# Substitutions in a nanobody against TusB

The target is the sulfurtransferase complex subunit TusB from Buchnera aphidicola: MLHTLMQSPFKTDMTSLLHFLKPADDFLALQDGVLVSFKKNFFLKLLLTSNANLYVLDADLKARGLINKASDSFLKITYKDFISLTKINKIQMNW

The starting nanobody, numbered sequentially rather than by an antibody scheme: QVQLVESGGGSVQAGGSLRLSCAASGQTISNYAMGWFRQAPGKEREGVAALTARGAITYYADSVKGRFTVSLDNAKNTVYLQMNSLKPEDTALYYCAAGLGNKGLIKKPSDVDYWGQGTQVTVSA

Predicted complex (target, then binder):
Amino acid sequence: MLHTLMQSPFKTDMTSLLHFLKPADDFLALQDGVLVSFKKNFFLKLLLTSNANLYVLDADLKARGLINKASDSFLKITYKDFISLTKINKIQMNW
Amino acid sequence: QVQLVESGGGSVQAGGSLRLSCAASGQTISNYAMGWFRQAPGKEREGVAALTARGAITYYADSVKGRFTVSLDNAKNTVYLQMNSLKPEDTALYYCAAGLGNKGLIKKPSDVDYWGQGTQVTVSA
């Protein structure tokens, strides 16, 4: 399953997101959702323990000047990579 | 635990092609980041090609981009490396590799949790 976070984690029902996030799911942060990828983010430890595959859109980090703040536990990906994630995941959940 | 066994190595002339196979047992490899590494004599082991879990995203070293293709066959639990337009500098021992957890892409030896034993590729001028 692909989970996408487009809004700030502070404006999102993160409790429900973390409840549905299963091992081997794909999690992609994009737009303002990229804030969840930060090294000092409150939710980072919980995301890491989920054993989901963690991705962040590189373009949205770059547009906000935040490339160096993202945790190395998130793979920075392109829009082409995002399209590939949607193709291999039959179910998508937007948060 | 996963066990990785490479095959398909050999000798070819420059410009030739080879297809390496990495058969996995013990676990379903689509759940792992998978990759190919190589080590030439006197050099450090280097990443060549990699796949994220389930093969959605691929990575290639600049030296092989456009010539090598990595792919996954879930039904056979096997990763392939198609090597085209081979050059003498591609001569190396080639290793299949797997990374556990949320490793993303395994680009460096430190990212690797399981190694195969390696298969030799020799490209003559």

All structures and outcomes below were computed, and none was measured experimentally.

## Step 1

With Arg54Tyr + Asn102His, the nanobody was predicted to bind far worse than the starting design, the initial reference. In CDR2, Arg54 had formed a salt bridge with target Asp26, hydrogen-bonded to Asn89 and the Ala24 backbone, and rested against Ile88. Tyrosine cannot supply that positive charge, a plausible cost, although the variant could not be reliably placed on the target.

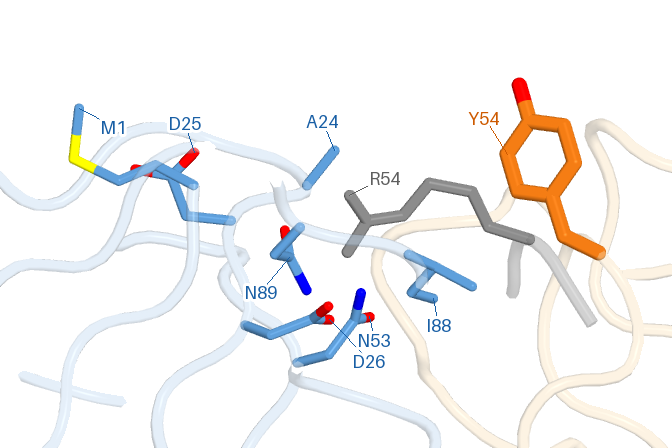
Arg54Tyr, with the old side chain gray, the new one orange and target residues, including Ala24, Asp26, Ile88 and Asn89, blue. Only one of the repeated predictions is pictured each time, with dashes for its possible hydrogen bonds; some don't hold up in repeat predictions, and the text doesn't count them.

## Step 2

Ala53Ile + Asn102His also caused a large decrease in predicted affinity, again without a trustworthy binding mode. Binder Ala53 had only grazed target Asn53, while Asn102 in CDR3 had brushed Leu48, Ala52, Asn53 and Leu54. Either larger side chain might have crowded the surface. Histidine was common to both steps but was never tested alone.

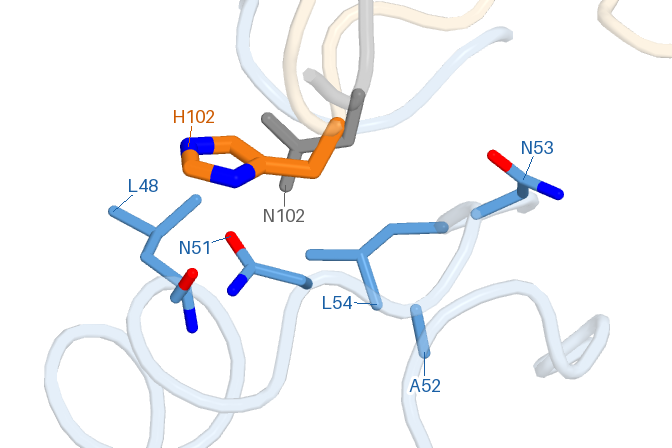
Asn102His near target Leu48, Ala52, Asn53 and Leu54.

## Step 3

Arg54Ser + Gly101Ile was predicted to bind far worse, and its position on the target was uncertain. Serine lacks the charge and reach with which Arg54 had engaged target Asp26. Gly101 in CDR3 had made no stable contact, but a branched isoleucine may have restricted the loop.

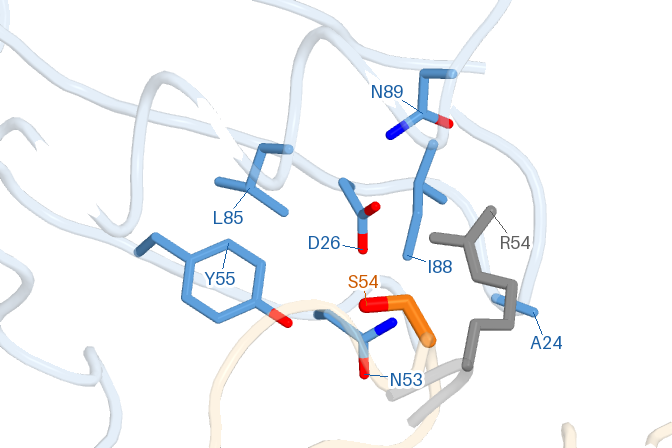
Arg54Ser with target Ala24, Asp26, Ile88 and Asn89.

## Step 4

Ala53Pro + Gly101Phe increased predicted affinity and became the reference. Pro53 settled against target Asn53, which alanine had hardly reached. Phe101 lay against target Asn53, Tyr55 and Leu75, and Asn31 in CDR1 gained contact with target Ala24. An aromatic ring suits the largely nonpolar Tyr55 and Leu75 surface, and proline may have stiffened CDR2, though their contributions were not separated.

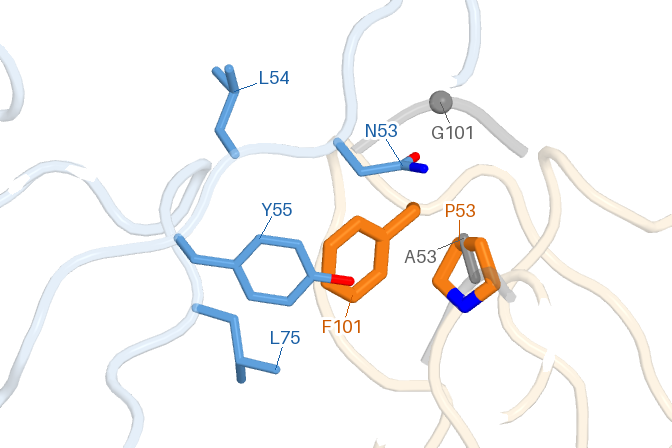
Gly101Phe + Ala53Pro near target Asn53, Tyr55 and Leu75, with the old binder superimposed on the new pose.

## Step 5

Predicted affinity fell steeply with Pro53Ala + Thr58Ser + Phe101Gly. Ala53 and Gly101 only skimmed target Asn53, the ring's contacts with Tyr55 and Leu75 vanished, and binder Asn31 left Ala24. Neither residue at binder position 58 touched the target steadily, so the reversions were the likelier cause.

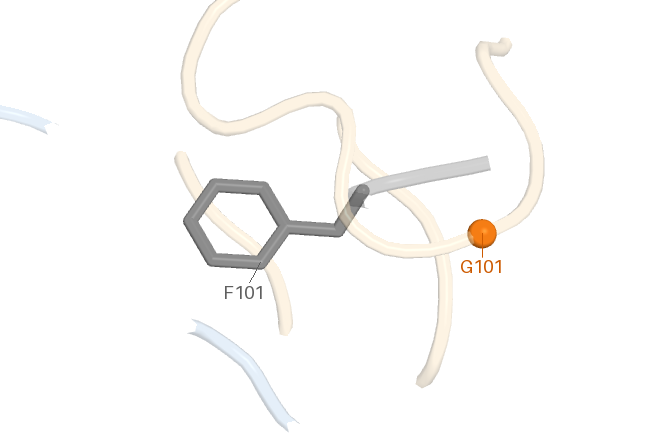
Phe101Gly, with the old binder superimposed on the new pose and no target residue near enough to draw.

## Step 6

Thr58Ser + Phe101Gly was likewise predicted to bind far worse than the reference. Gly101 made no lasting contact, the nanobody shifted, and Asn31 again lost target Ala24. Pro53 was present this time, so proline was not enough to sustain the gain. With position 58 still making no stable contact, suspicion fell on the missing ring.

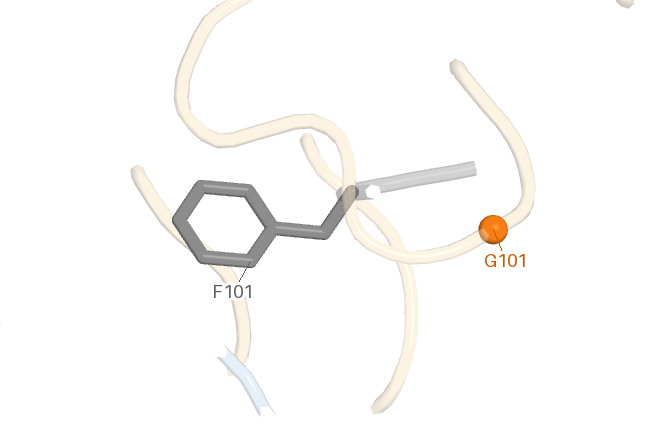
Phe101Gly, with the old binder overlaid on the new pose and no target residue within drawing range.

## Step 7

Phe101Met + Leu105Gln decreased predicted affinity. Met101 touched target Ala24 instead of Asn53, Tyr55 and Leu75, while binder Asn31 lost Ala24. In CDR3, Gln105 kept leucine's contact with target Leu75, but a polar amide is probably a poorer partner for it. Flexible methionine, though hydrophobic, did not reproduce the ring's fit.

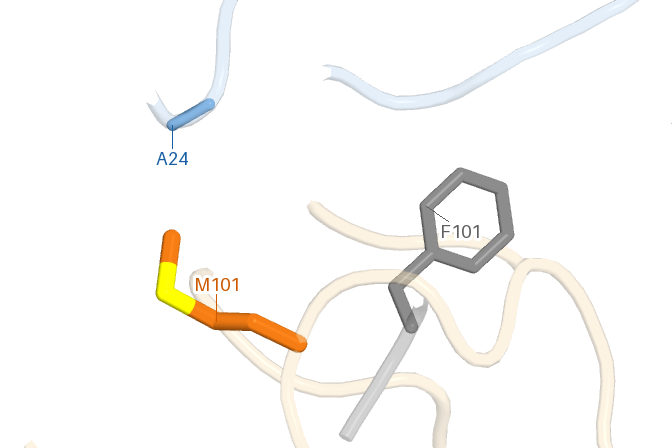
Phe101Met near target Ala24, with the old binder superimposed on the new pose.

## Step 8

For Tyr59Asp + Leu105Pro, predicted binding was far worse, and no dependable complex emerged. Tyr59 in CDR2 had lightly touched target Leu75, Lys76 and Asp81, so an aspartate there might be repelled by Asp81. Proline could have distorted CDR3 and removed Leu105's contact with Leu75.

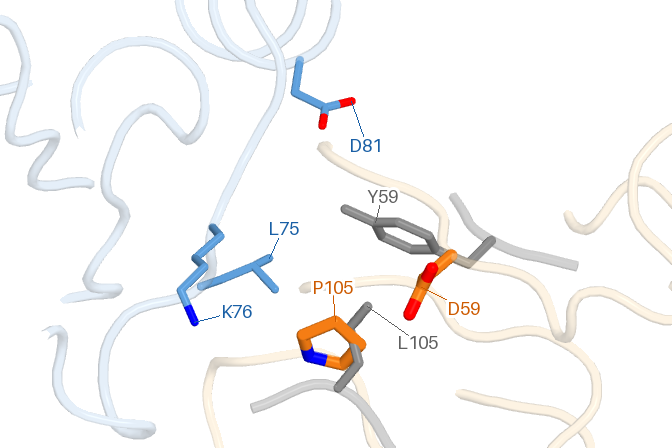
Leu105Pro + Tyr59Asp beside target Leu75, Lys76 and Asp81.

## Step 9

Asn31Arg + Pro53Ala + Arg54Lys left predicted affinity essentially unchanged, and the reference was kept. Lys54 preserved the salt bridge to target Asp26 and the Ile88 contact, and hydrogen-bonded to the Ala24 backbone. However, Arg31 found no steady partner, Ala53 loosened from target Asn53, and a shift moved Phe101 from its usual patch to target Asn51. The contacts do not explain why these losses cost so little.

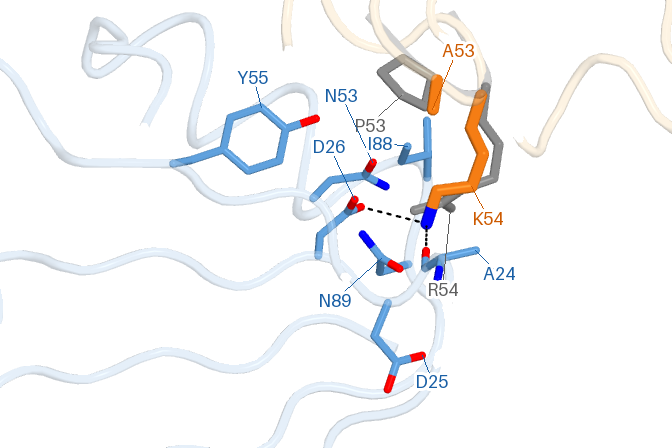
Arg54Lys + Pro53Ala with target Ala24, Asp26, Asn53 and Ile88.

## Step 10

Ser30Asn + Arg54Gly + Ala56Gly was predicted to bind worse. The salt bridge to target Asp26 disappeared, both CDR2 glycines only grazed Ile88, and Asn30 lost serine's faint contact with target Asn53. The nanobody shifted, bringing Ile57 against target Leu85 and Phe101 from its patch to Asn51. The new contacts apparently did not repay the lost charge and packing.

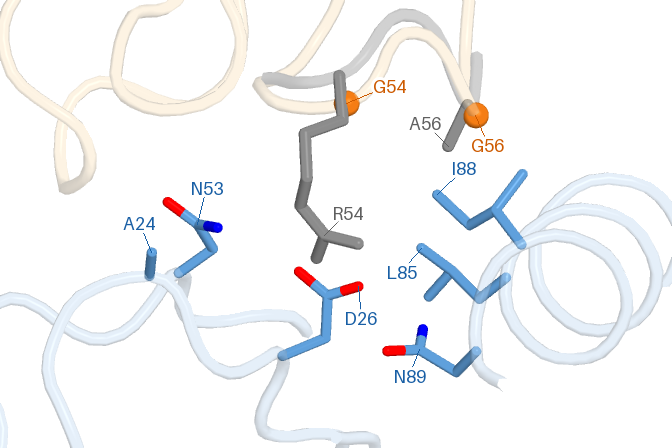
Arg54Gly + Ala56Gly near target Asp26, Leu85 and Ile88.

## Step 11

Predicted affinity decreased with Asn31Asp + Leu105Thr. Asp31 kept only a marginal contact with target Ala24, and the shorter Thr105 no longer held Leu75. Phe101 also left target Tyr55 and Leu75 while gaining Asn51, suggesting that leucine at 105 helps to seat the ring.

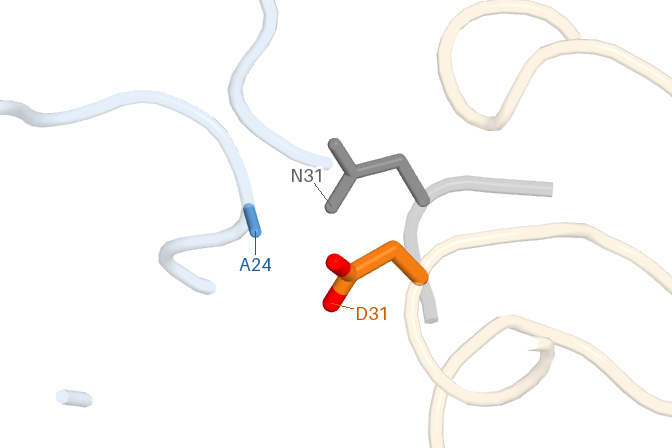
Asn31Asp beside target Ala24.

## Step 12

Ala56Gly + Leu105Phe was also predicted to bind worse. Without its methyl group, position 56 hardly reached target Ile88, although Ile57 gained Leu85. Phe105 maintained contact with target Leu75, but Phe101 lost Tyr55 and Leu75, and Asn31 lost Ala24. The bulkier residue at 105 may have competed with Phe101, or glycine may have loosened CDR2.

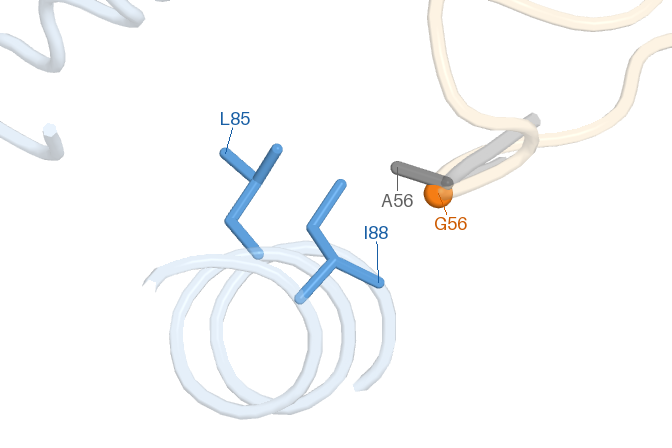
Ala56Gly near target Leu85 and Ile88.

## Step 13

Ser30Asp + Asn31Arg was predicted to bind better and replaced the reference. Where serine had only brushed target Asn53, Asp30 formed a backbone hydrogen bond to it and also met Ala24. Arg31 kept the Ala24 contact and reached target Asn51, adding packing and a hydrogen bond. Binder Ala56 gained target Leu85. Arginine's long hydrogen-bonding side chain suits this polar loop, but it had found no partner in step 9, so its usefulness probably depended on its neighbors.

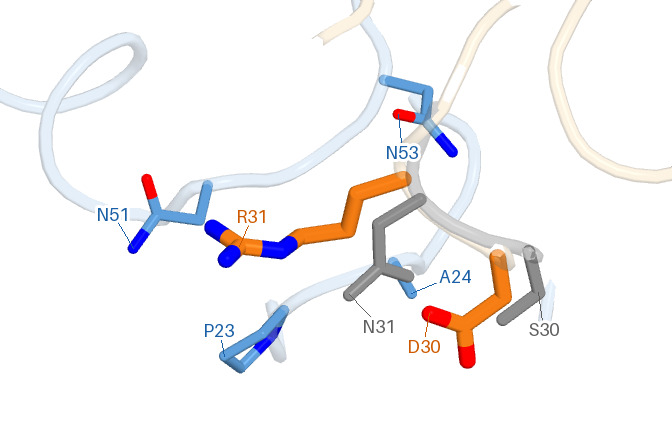
Asn31Arg + Ser30Asp with target Ala24, Asn51 and Asn53.

## Step 14

Thr52Ser + Arg54Lys + Thr58Ser raised predicted affinity further and was carried forward as the reference. In CDR2, Ser52 retained threonine's packing against target Tyr55 and added a hydrogen bond, perhaps because its hydroxyl could orient more freely. Lys54 kept the Asp26 salt bridge and the hydrogen bond to the Ala24 backbone but gave up Ile88. Ser58 had no stable partner. The new hydrogen bond is a plausible, though unisolated, source of the gain.

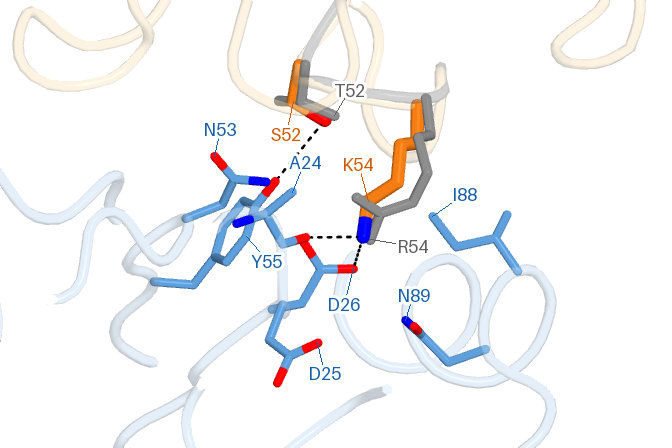
Arg54Lys + Thr52Ser with target Ala24, Asp26, Tyr55 and Ile88.

## Step 15

A large drop in predicted affinity followed Arg31Asn + Pro53Ala. Asn31 touched target Ala24 but not Asn51, and Ala53 only skimmed target Asn53 and Tyr55. Asp30 lost its contacts, and Ser52 its hydrogen bond. New contacts from Phe101 to target Asn51 and from Asn102 to the Leu48 backbone did not compensate, suggesting that the CDR1 and CDR2 interactions supported one another.

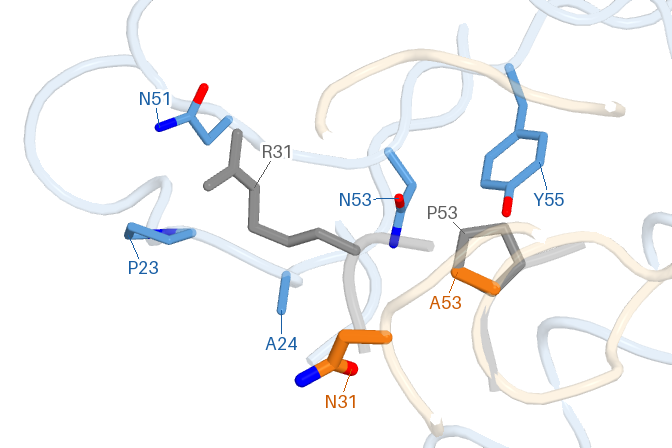
Arg31Asn + Pro53Ala near target Ala24, Asn51, Asn53 and Tyr55.

## Step 16

Arg31Asn + Lys54Arg + Phe101Gly was predicted to bind far worse. Arg54 made the same polar contacts as lysine, making it the least likely cause. Position 31 lost target Asn51, and position 101 gave up Tyr55 and Leu75, scarcely touching Asn53. Asp30's contacts and Ser52's hydrogen bond disappeared again, even with Pro53 present.

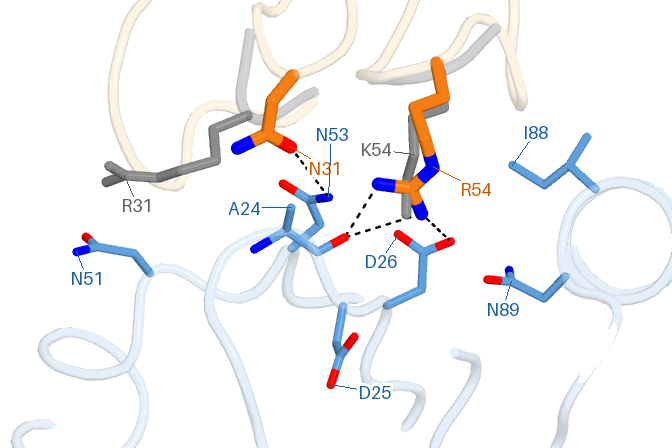
Lys54Arg + Arg31Asn with target Ala24, Asp26 and Asn51.

## Step 17

Ile57Tyr + Phe101Leu sharply decreased predicted affinity and yielded no reliable placement. Ile57 in CDR2 had nestled against target Tyr55, Ile77 and Asp81, where tyrosine may be too large. Leucine at 101 is hydrophobic but lacks the flat face that phenylalanine had offered the target. Either could have been responsible.

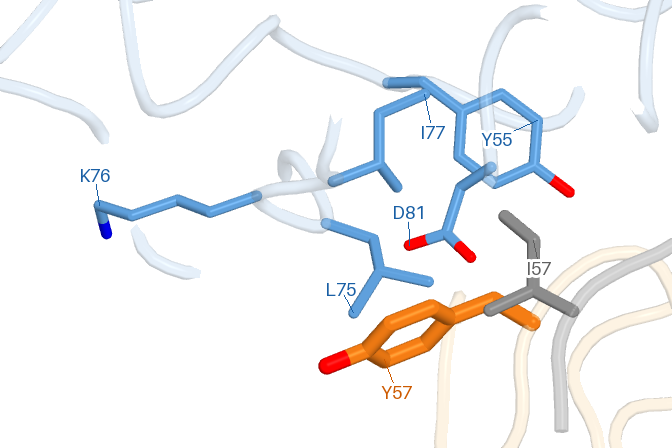
Ile57Tyr among target Tyr55, Ile77 and Asp81.

## Step 18

With Ser52Thr + Phe101Gly, the design was predicted to bind far worse. Thr52 lost the hydrogen bond and only grazed target Tyr55 and Leu75, while Gly101 retained a faint touch on Asn53. The nanobody shifted, Asp30 detached, and Arg31 left target Ala24. Threonine had been compatible with earlier references, so removing the ring probably did more of the damage.

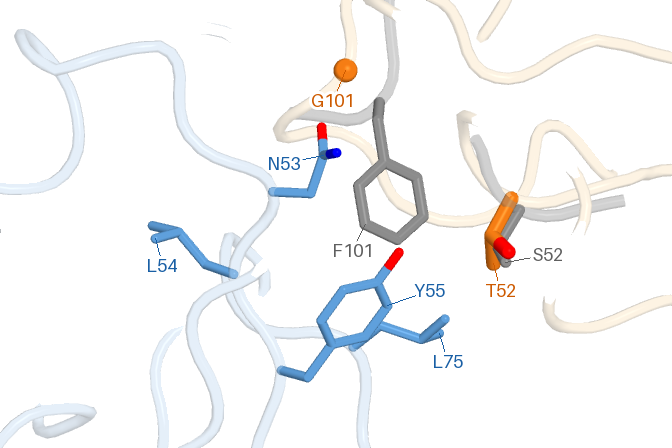
Phe101Gly + Ser52Thr near target Asn53, Tyr55 and Leu75.

## Step 19

Asp30Gly + Arg31Gly + Phe101Asn produced a large decrease in predicted affinity. None of the new residues held the target steadily, and Ser52 lost target Tyr55, although Lys54 gained Ile88. The glycines probably stripped CDR1 of reach and shape, while the small, polar asparagine was ill suited to covering Tyr55 and Leu75.

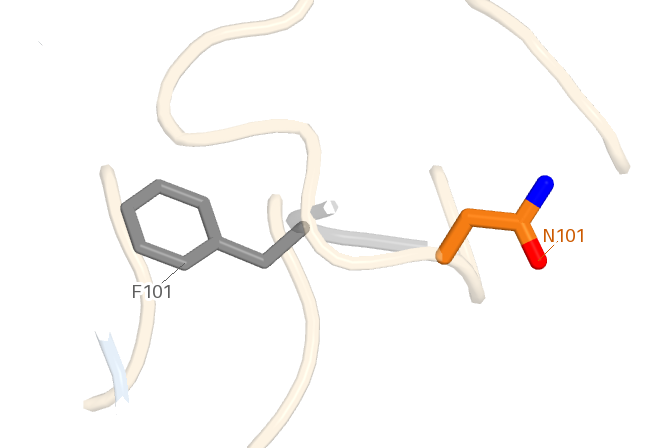
Phe101Asn, with the old binder superimposed on the new pose and no target residue close enough to show.

## The final design

The best design was the reference from step 14, carrying Ser30Asp + Asn31Arg + Thr52Ser + Ala53Pro + Arg54Lys + Thr58Ser + Gly101Phe. It was predicted to bind far better than the starting nanobody, with a confidently modelled interface.

Its sequence: QVQLVESGGGSVQAGGSLRLSCAASGQTIDRYAMGWFRQAPGKEREGVAALSPKGAISYYADSVKGRFTVSLDNAKNTVYLQMNSLKPEDTALYYCAAGLFNKGLIKKPSDVDYWGQGTQVTVSA

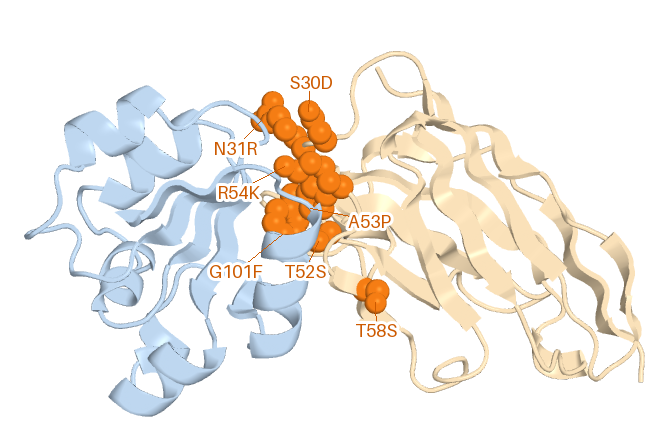
The final complex, with the target pale blue, the binder pale orange and side chains that differ from the start shown as orange spheres.

## What the predictions favor against TusB

The predictions favor covering target Asn53, Tyr55 and Leu75 with phenylalanine at binder position 101, accompanied by Leu105 against Leu75. In CDR2, they favor a small hydrogen-bonding residue at 52 for target Tyr55, proline at 53 against target Asn53, and lysine or arginine at 54 to pair with Asp26. Nonpolar Ala56 suits target Leu85 and Ile88, and Ile57 fits against Tyr55, Ile77 and Asp81. In CDR1, Asp30 and Arg31 together engage target Ala24, Asn51 and Asn53.

The changes to avoid are those that accompanied lower predicted affinity: removing the ring at 101 or the positive charge at 54, replacing Leu105, and putting glycine at 30, 31 or 56. Variants containing Ile53, Tyr57, Asp59 or His102 also fared poorly. Because substitutions were always made in groups, these preferences are inferences about combinations, and no single residue's effect was established.